The starting design was a nanobody modelled against 7-alpha-hydroxysteroid dehydrogenase from Enterobacteriaceae, with its CDR3 lying along a target strand. Residues are numbered sequentially along each chain shown, not by an antibody scheme.

Starting nanobody: EVQLVESGGGLVKPGGSLRLSCAASGFTFSPIVEFWFRQAPGKEREFVSAILEWGSTNYADSVKGRFTISRDNAKNSLYLQMNSLRAEDTAVYYCVTILDNGGILIHYWGQGTLVTVSS

Target sequence, which may be only part of the enzyme: MFNSDNLRLDGKCAIITGAGAGIGKEIAITFATAGASVVVSDINADAANHVVDEIQQLGGQAFACRCDITSEQETLCTGRLCRQ

In the binder's CDR3, G103 and L105 formed backbone hydrogen bonds with the strand, D100 made a salt bridge with target K12, and H107 hydrogen-bonded to target T17. Binder residues F35, F47, A50, L52 and N58 gathered around F2 in the target's N-terminal loop. On a target helix, F31 met binder V33, I98 and L105, while I23 met framework residues F37, R45 and W109.

All structures and effects described here come from a structural model and remain plausible predictions, untested by experiment. Each mutant was made from and compared with the baseline, the best design up to that point.

## Mutant 1: L105Y

Binder L105 lay against target L9, K12, C13, A14 and F31, with its backbone bonded to C13 and I15. Replacing it with tyrosine was expected to reduce affinity. The mutant could not be placed reliably on the target, so its contacts were unknown. A phenol ring may have been too large for the space between strand and helix.

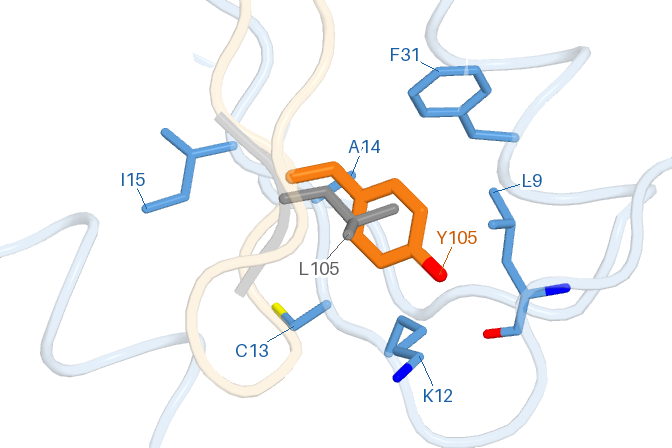
L105Y overlaid on the baseline pose near target L9, K12 to I15 and F31, with the old side chain gray, the new one orange and target residues blue. Here and below, any dashes link polar atoms that lie close in one sampled model; the text follows the consensus of the predictions, so the two can differ.

## Mutant 2: N58M

In CDR2, N58 touched target F2. The change to methionine gave a predicted loss and left the binding geometry uncertain. Although methionine often suits an aromatic neighbour, this part of the target loop also carried asparagines and may have preferred a polar partner.

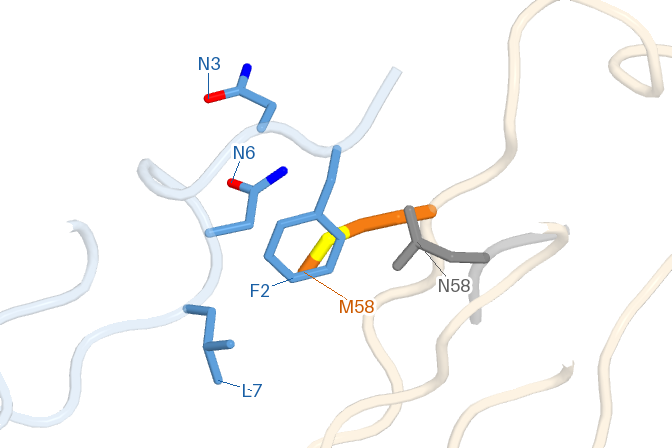
N58M beside target F2, N3, N6 and L7.

## Mutant 3: I104A and H107Q

These edits shortened I104, which rested on target I15, C82 and R83, and replaced H107, which touched I16 and hydrogen-bonded to T17. The mutant was expected to be a weaker binder. No dependable pose emerged. Alanine would offer much less hydrophobic surface than isoleucine, but this comparison alone could not separate the two edits.

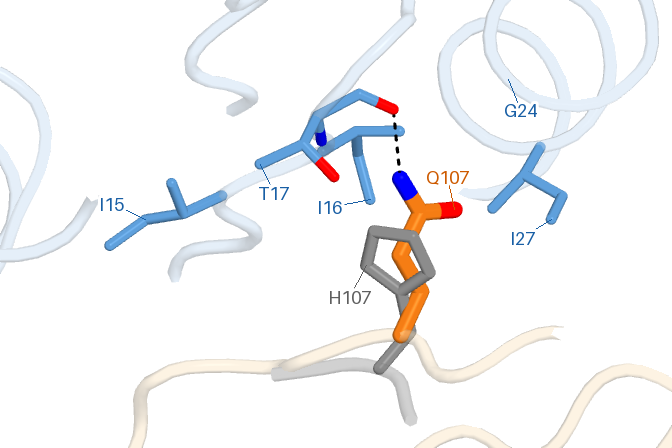
H107Q, one edit of the pair, with target I15, I16, T17, G24 and I27.

## Mutant 4: L105M

Methionine took the place of the leucine that sat among target L9, F31 and the strand. This edit was expected to hurt, and the resulting complex was too uncertain to interpret. Since methionine is hydrophobic and close to leucine in volume, the position probably depended on leucine's branched shape as well.

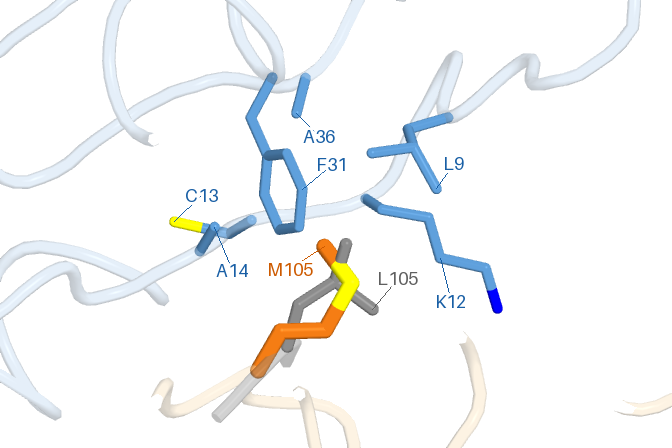
L105M among target L9, K12, C13, A14, F31 and A36.

## Mutant 5: D100P and L105V

Proline replaced D100, the salt-bridge partner of target K12, while valine replaced L105 beside the strand and F31. Together they were expected to reduce affinity. There was no trustworthy pose to inspect. Proline removes the charge and constrains the loop, and valine has less reach than leucine, so either edit could have contributed.

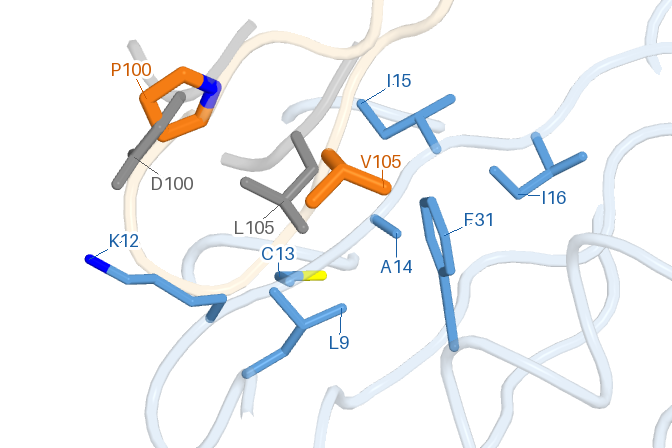
D100P and L105V overlaid on the baseline pose, with target L9, K12 to I16 and F31.

## Mutant 6: L105F

Phenylalanine was introduced where L105 contacted target L9, the strand and F31. The result was a predicted loss, with no well-defined placement of the binder. Phenylalanine lacks tyrosine's hydroxyl yet also fell short, which suggested that the bulky, flat ring was itself a poor fit.

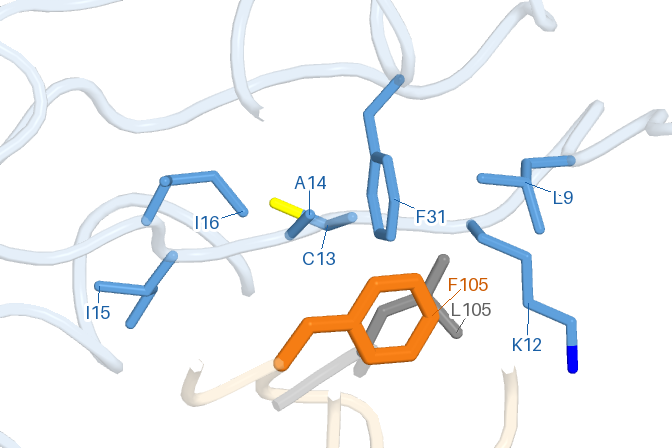
L105F with target L9, K12 to I16 and F31.

## Mutant 7: H107Q

Here H107, which lay on target I16 and bonded to T17, became glutamine without an accompanying edit. The change was expected to enhance affinity, and this mutant became the baseline.

Q107 kept the I16 contact and the hydrogen bonds to both backbone and side chain of T17. The unchanged contacts did not explain the gain, although a flexible amide might meet those partners with better geometry than a ring. The result also pointed to I104A as the likely liability in mutant 3.

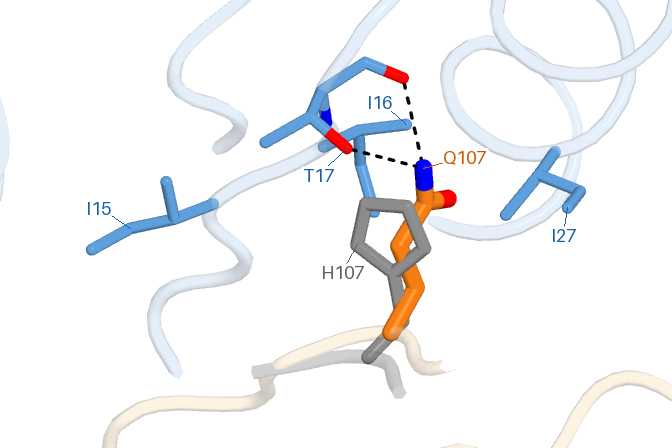
H107Q beside target I15, I16, T17 and I27.

## Mutant 8: N58I and G103Y

In the new baseline, N58 touched target F2 and N3, and the backbone of G103 bonded to target C13. Changing them to isoleucine and tyrosine, respectively, brought a large predicted loss. The binder had no convincing position on the target. Losing a polar group in CDR2, crowding the paired strand in CDR3, or both could have been responsible.

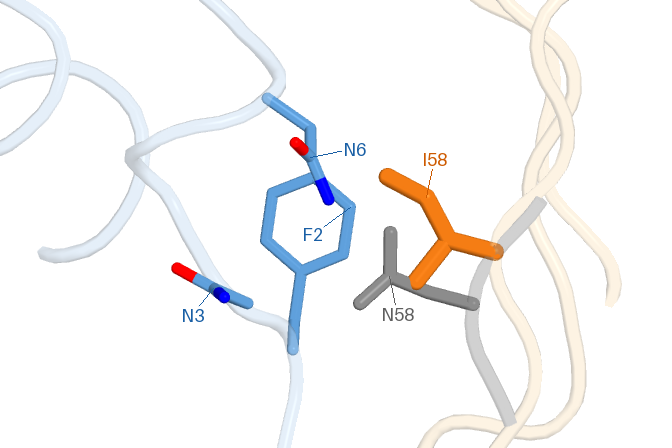
N58I, one edit of the pair, near target F2, N3 and N6.

## Mutant 9: W54H

W54 in CDR2 had no lasting contact with the target. With histidine there, the nanobody was expected to be a stronger binder, and W54H was carried forward alongside H107Q. H54 just grazed target N6. A smaller, more polar ring may have sat more comfortably beside that asparagine, though so faint a contact was only a partial explanation.

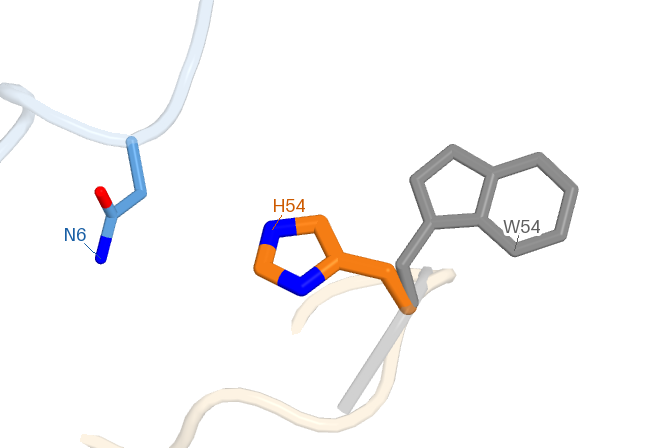
W54H next to target N6.

## Mutant 10: A50L and I98N

A50, against target F2, was enlarged to leucine, and I98, against target F31, became asparagine. The pair was expected to hurt badly. Both new residues kept those partners, and binder N58 gained a contact with target N3, but binder L105 lost its packing against C13 and F31. A polar amide beside F31 or extra bulk beside F2 may have shifted the binder enough to loosen L105; neither edit was tested alone.

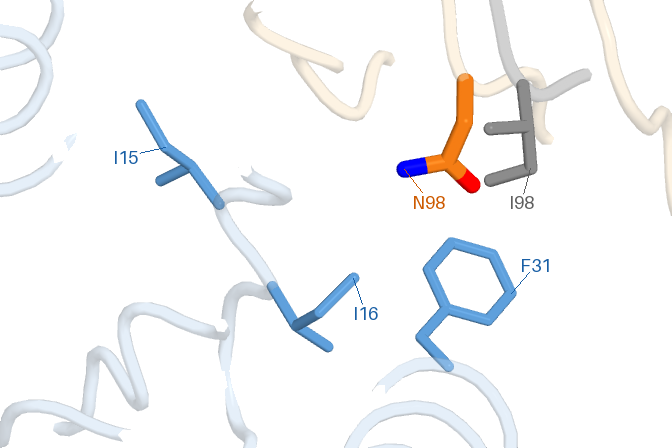
I98N, one edit of the pair, with target I15, I16 and F31.

## Mutant 11: I106T

Although flanked by interface residues, binder I106 made no consistent contact with the target. Threonine was expected to leave affinity about the same, and the baseline was retained. T106 was equally uninvolved. Side chains alternate in direction along a strand, and this one probably had little target surface within reach.

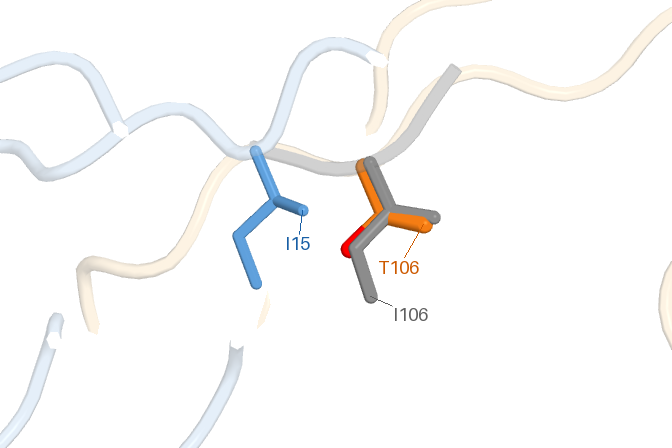
I106T near target I15.

## Mutant 12: G103R

Arginine replaced G103, whose contribution had been a backbone hydrogen bond to target C13. The mutant was expected to be a far weaker binder. R103 lost that bond and found no stable contact in its place. Glycine can approach closely and adopt backbone angles that other residues resist, and either property may have been needed for the strand pairing.

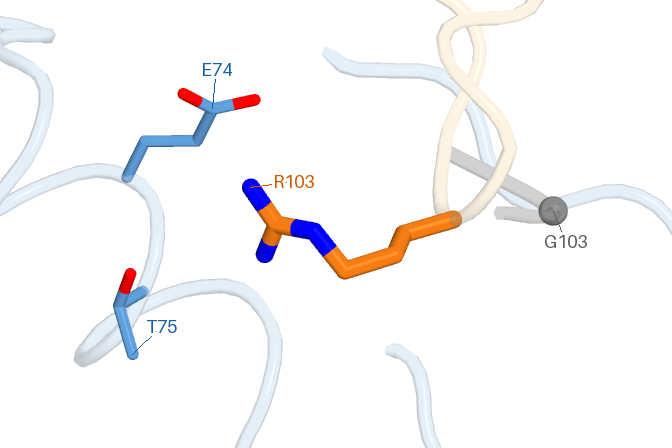
G103R with the earlier binder overlaid on the mutant's pose, showing target E74 and T75.

## Mutant 13: N101S

N101, a CDR3 residue with no persistent target partner, was shortened to serine. Predicted affinity was essentially unchanged, and the edit was not kept. S101 also stayed clear of the target, consistent with a loop position where one small polar residue could stand in for another.

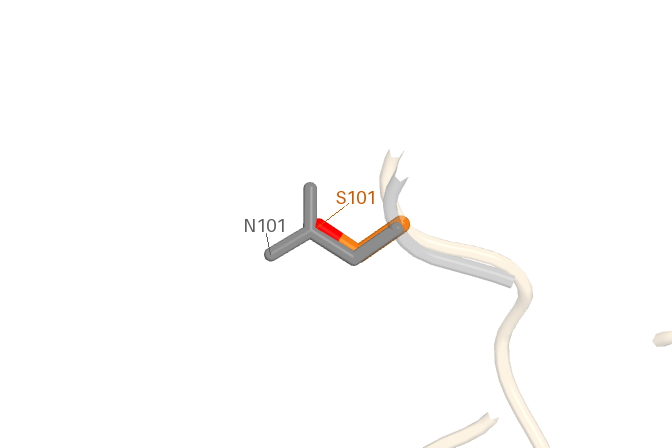
N101S, with no target residue near enough to be drawn.

## Mutant 14: G103S

Serine added a small side chain at G103, where the binder's backbone met target C13. This was expected to reduce affinity sharply. S103 merely brushed C13, without the hydrogen bond. Elsewhere, binder F35 gained a contact with target I27, while binder L52 lost one with N6. That serine shared arginine's fate suggested a need for glycine itself, beyond any objection to size or charge.

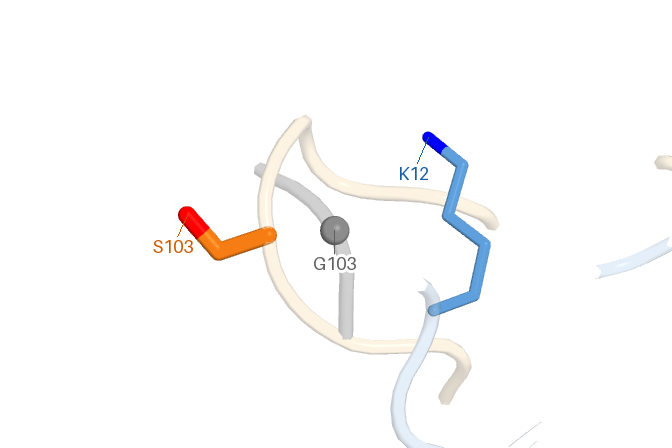
G103S beside target K12.

## Mutant 15: N58K and I106T

Lysine replaced N58, which rested on target F2, and threonine replaced the noncontacting I106. The combination produced a predicted gain, and both edits joined H107Q and W54H in the baseline.

K58 preserved the F2 contact and added a hydrogen bond to target N6, while T106 remained disengaged. Because I106T alone had been neutral, N58K was the likely source of the gain. Lysine can lay its hydrocarbon stem against a ring and donate a hydrogen bond from its tip, a combination unavailable to methionine or isoleucine.

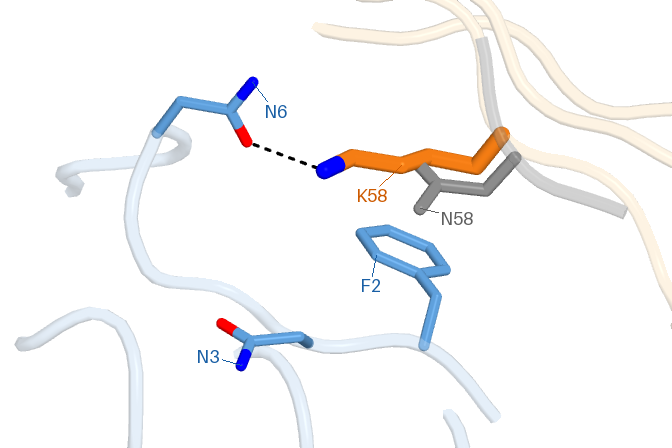
N58K, one edit of the pair, with target F2, N3 and N6.

## Mutant 16: K58R

K58, touching target F2 and bonded to N6, was exchanged for arginine. A large predicted loss followed. R58 still met F2 but no longer bonded to N6, and the contacts of binder F35 with target F31 and binder F47 with target F2 disappeared. Positive charge alone was apparently insufficient. The broad guanidinium group may not have fitted where lysine's compact tip did.

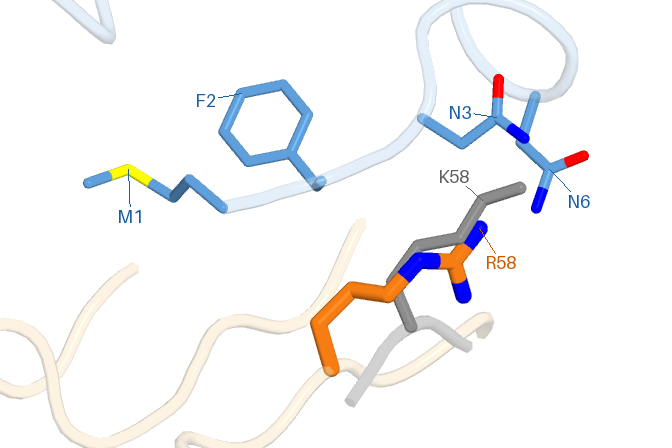
K58R near target M1, F2, N3 and N6.

## Mutant 17: L105I

L105, still contacting target L9, K12, C13, A14 and F31, was changed to its isomer isoleucine. The edit was expected to hurt. I105 kept the backbone bonds and most of the packing but did not reach L9. Binder F35 also parted from target F31, F47 from target F2, and S56 lost its hydrogen bond to target N6. Branching nearer the backbone probably altered the seating, in keeping with the preference for leucine's shape seen in the other variants.

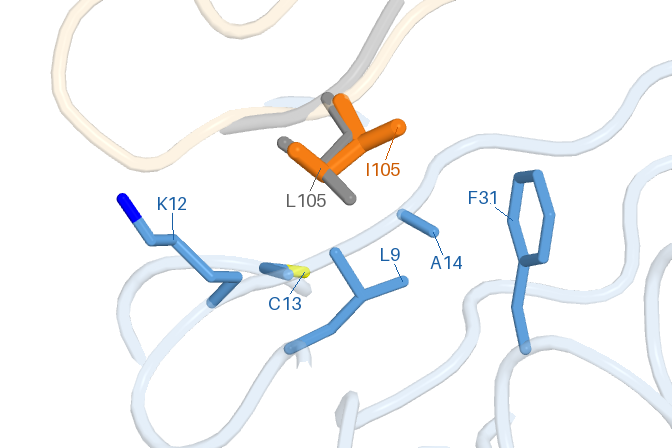
L105I among target L9, K12, C13, A14 and F31.

## Mutant 18: G103A and L105N

Both residues that paired with the target backbone were edited: G103, opposite C13, to alanine, and L105, opposite C13 and I15, to asparagine. The nanobody was expected to be a much weaker binder, and its placement was unresolved. The added methyl may have hindered pairing, and the amide may have been ill suited to target L9 and F31, but their shares could not be separated.

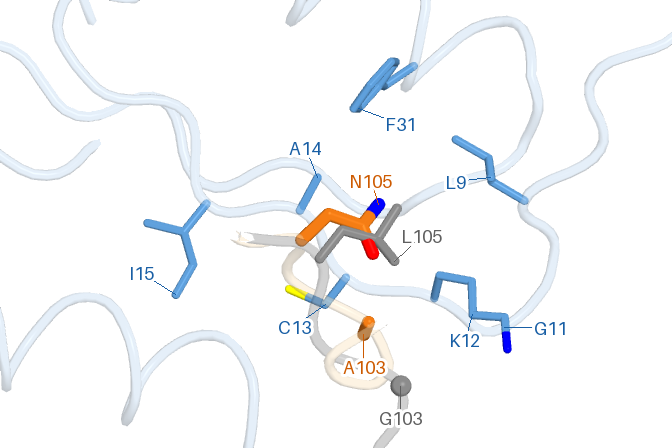
G103A and L105N overlaid on the baseline pose, with target L9, G11 to I15 and F31.

## Mutant 19: F35L and G103E

Leucine replaced F35, which spanned target M1, F2 and F31, and glutamate replaced G103 opposite target C13. These edits were expected to reduce affinity greatly. No reliable complex was obtained. The single edits at 103 suggested that losing glycine could have been enough, leaving the effect of the smaller side chain at 35 unknown.

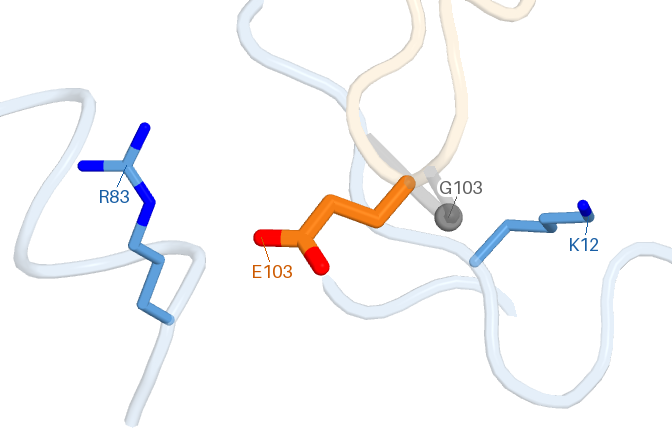
G103E, one edit of the pair, near target K12 and R83.

## The final design and what the target favored

The best design was mutant 15, carrying W54H, N58K, I106T and H107Q. It was expected to be a far stronger binder than the start, although its interface was predicted with only moderate confidence.

Final nanobody: EVQLVESGGGLVKPGGSLRLSCAASGFTFSPIVEFWFRQAPGKEREFVSAILEHGSTKYADSVKGRFTISRDNAKNSLYLQMNSLRAEDTAVYYCVTILDNGGILTQYWGQGTLVTVSS

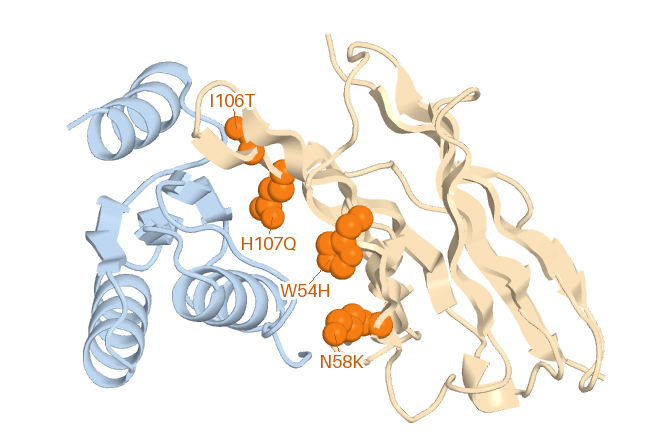
The final complex, with the target pale blue, the binder pale orange and side chains that differ from the start as orange spheres.

Along the target strand, the predictions favored backbone pairing supported by glycine at binder position 103 and leucine at 105. Glutamine was preferred to histidine at 107, where it retained a hydrogen bond to target T17 in the final complex. Hydrophobic I104 against target I15 and C82, and acidic D100 beside target K12, appeared worth keeping, though both were changed only in paired edits.

At the target's N-terminal loop, the predictions favored polar groups around N6, supplied by binder H54, S56 and K58, next to nonpolar cover for F2 from binder F35, F47 and A50. The target helix met a largely hydrophobic face, with binder V33, F35 and I98 on F31, and binder F37 and W109 on I23. Those helix contacts were not probed by single edits.

The modelled results argued chiefly against adding a side chain at 103, reshaping leucine 105, or placing methionine or arginine at 58. Positions 101 and 106, which made no steady contact, tolerated the small polar residues tried, whereas at the closely fitted positions even leucine to isoleucine or lysine to arginine was expected to cost affinity.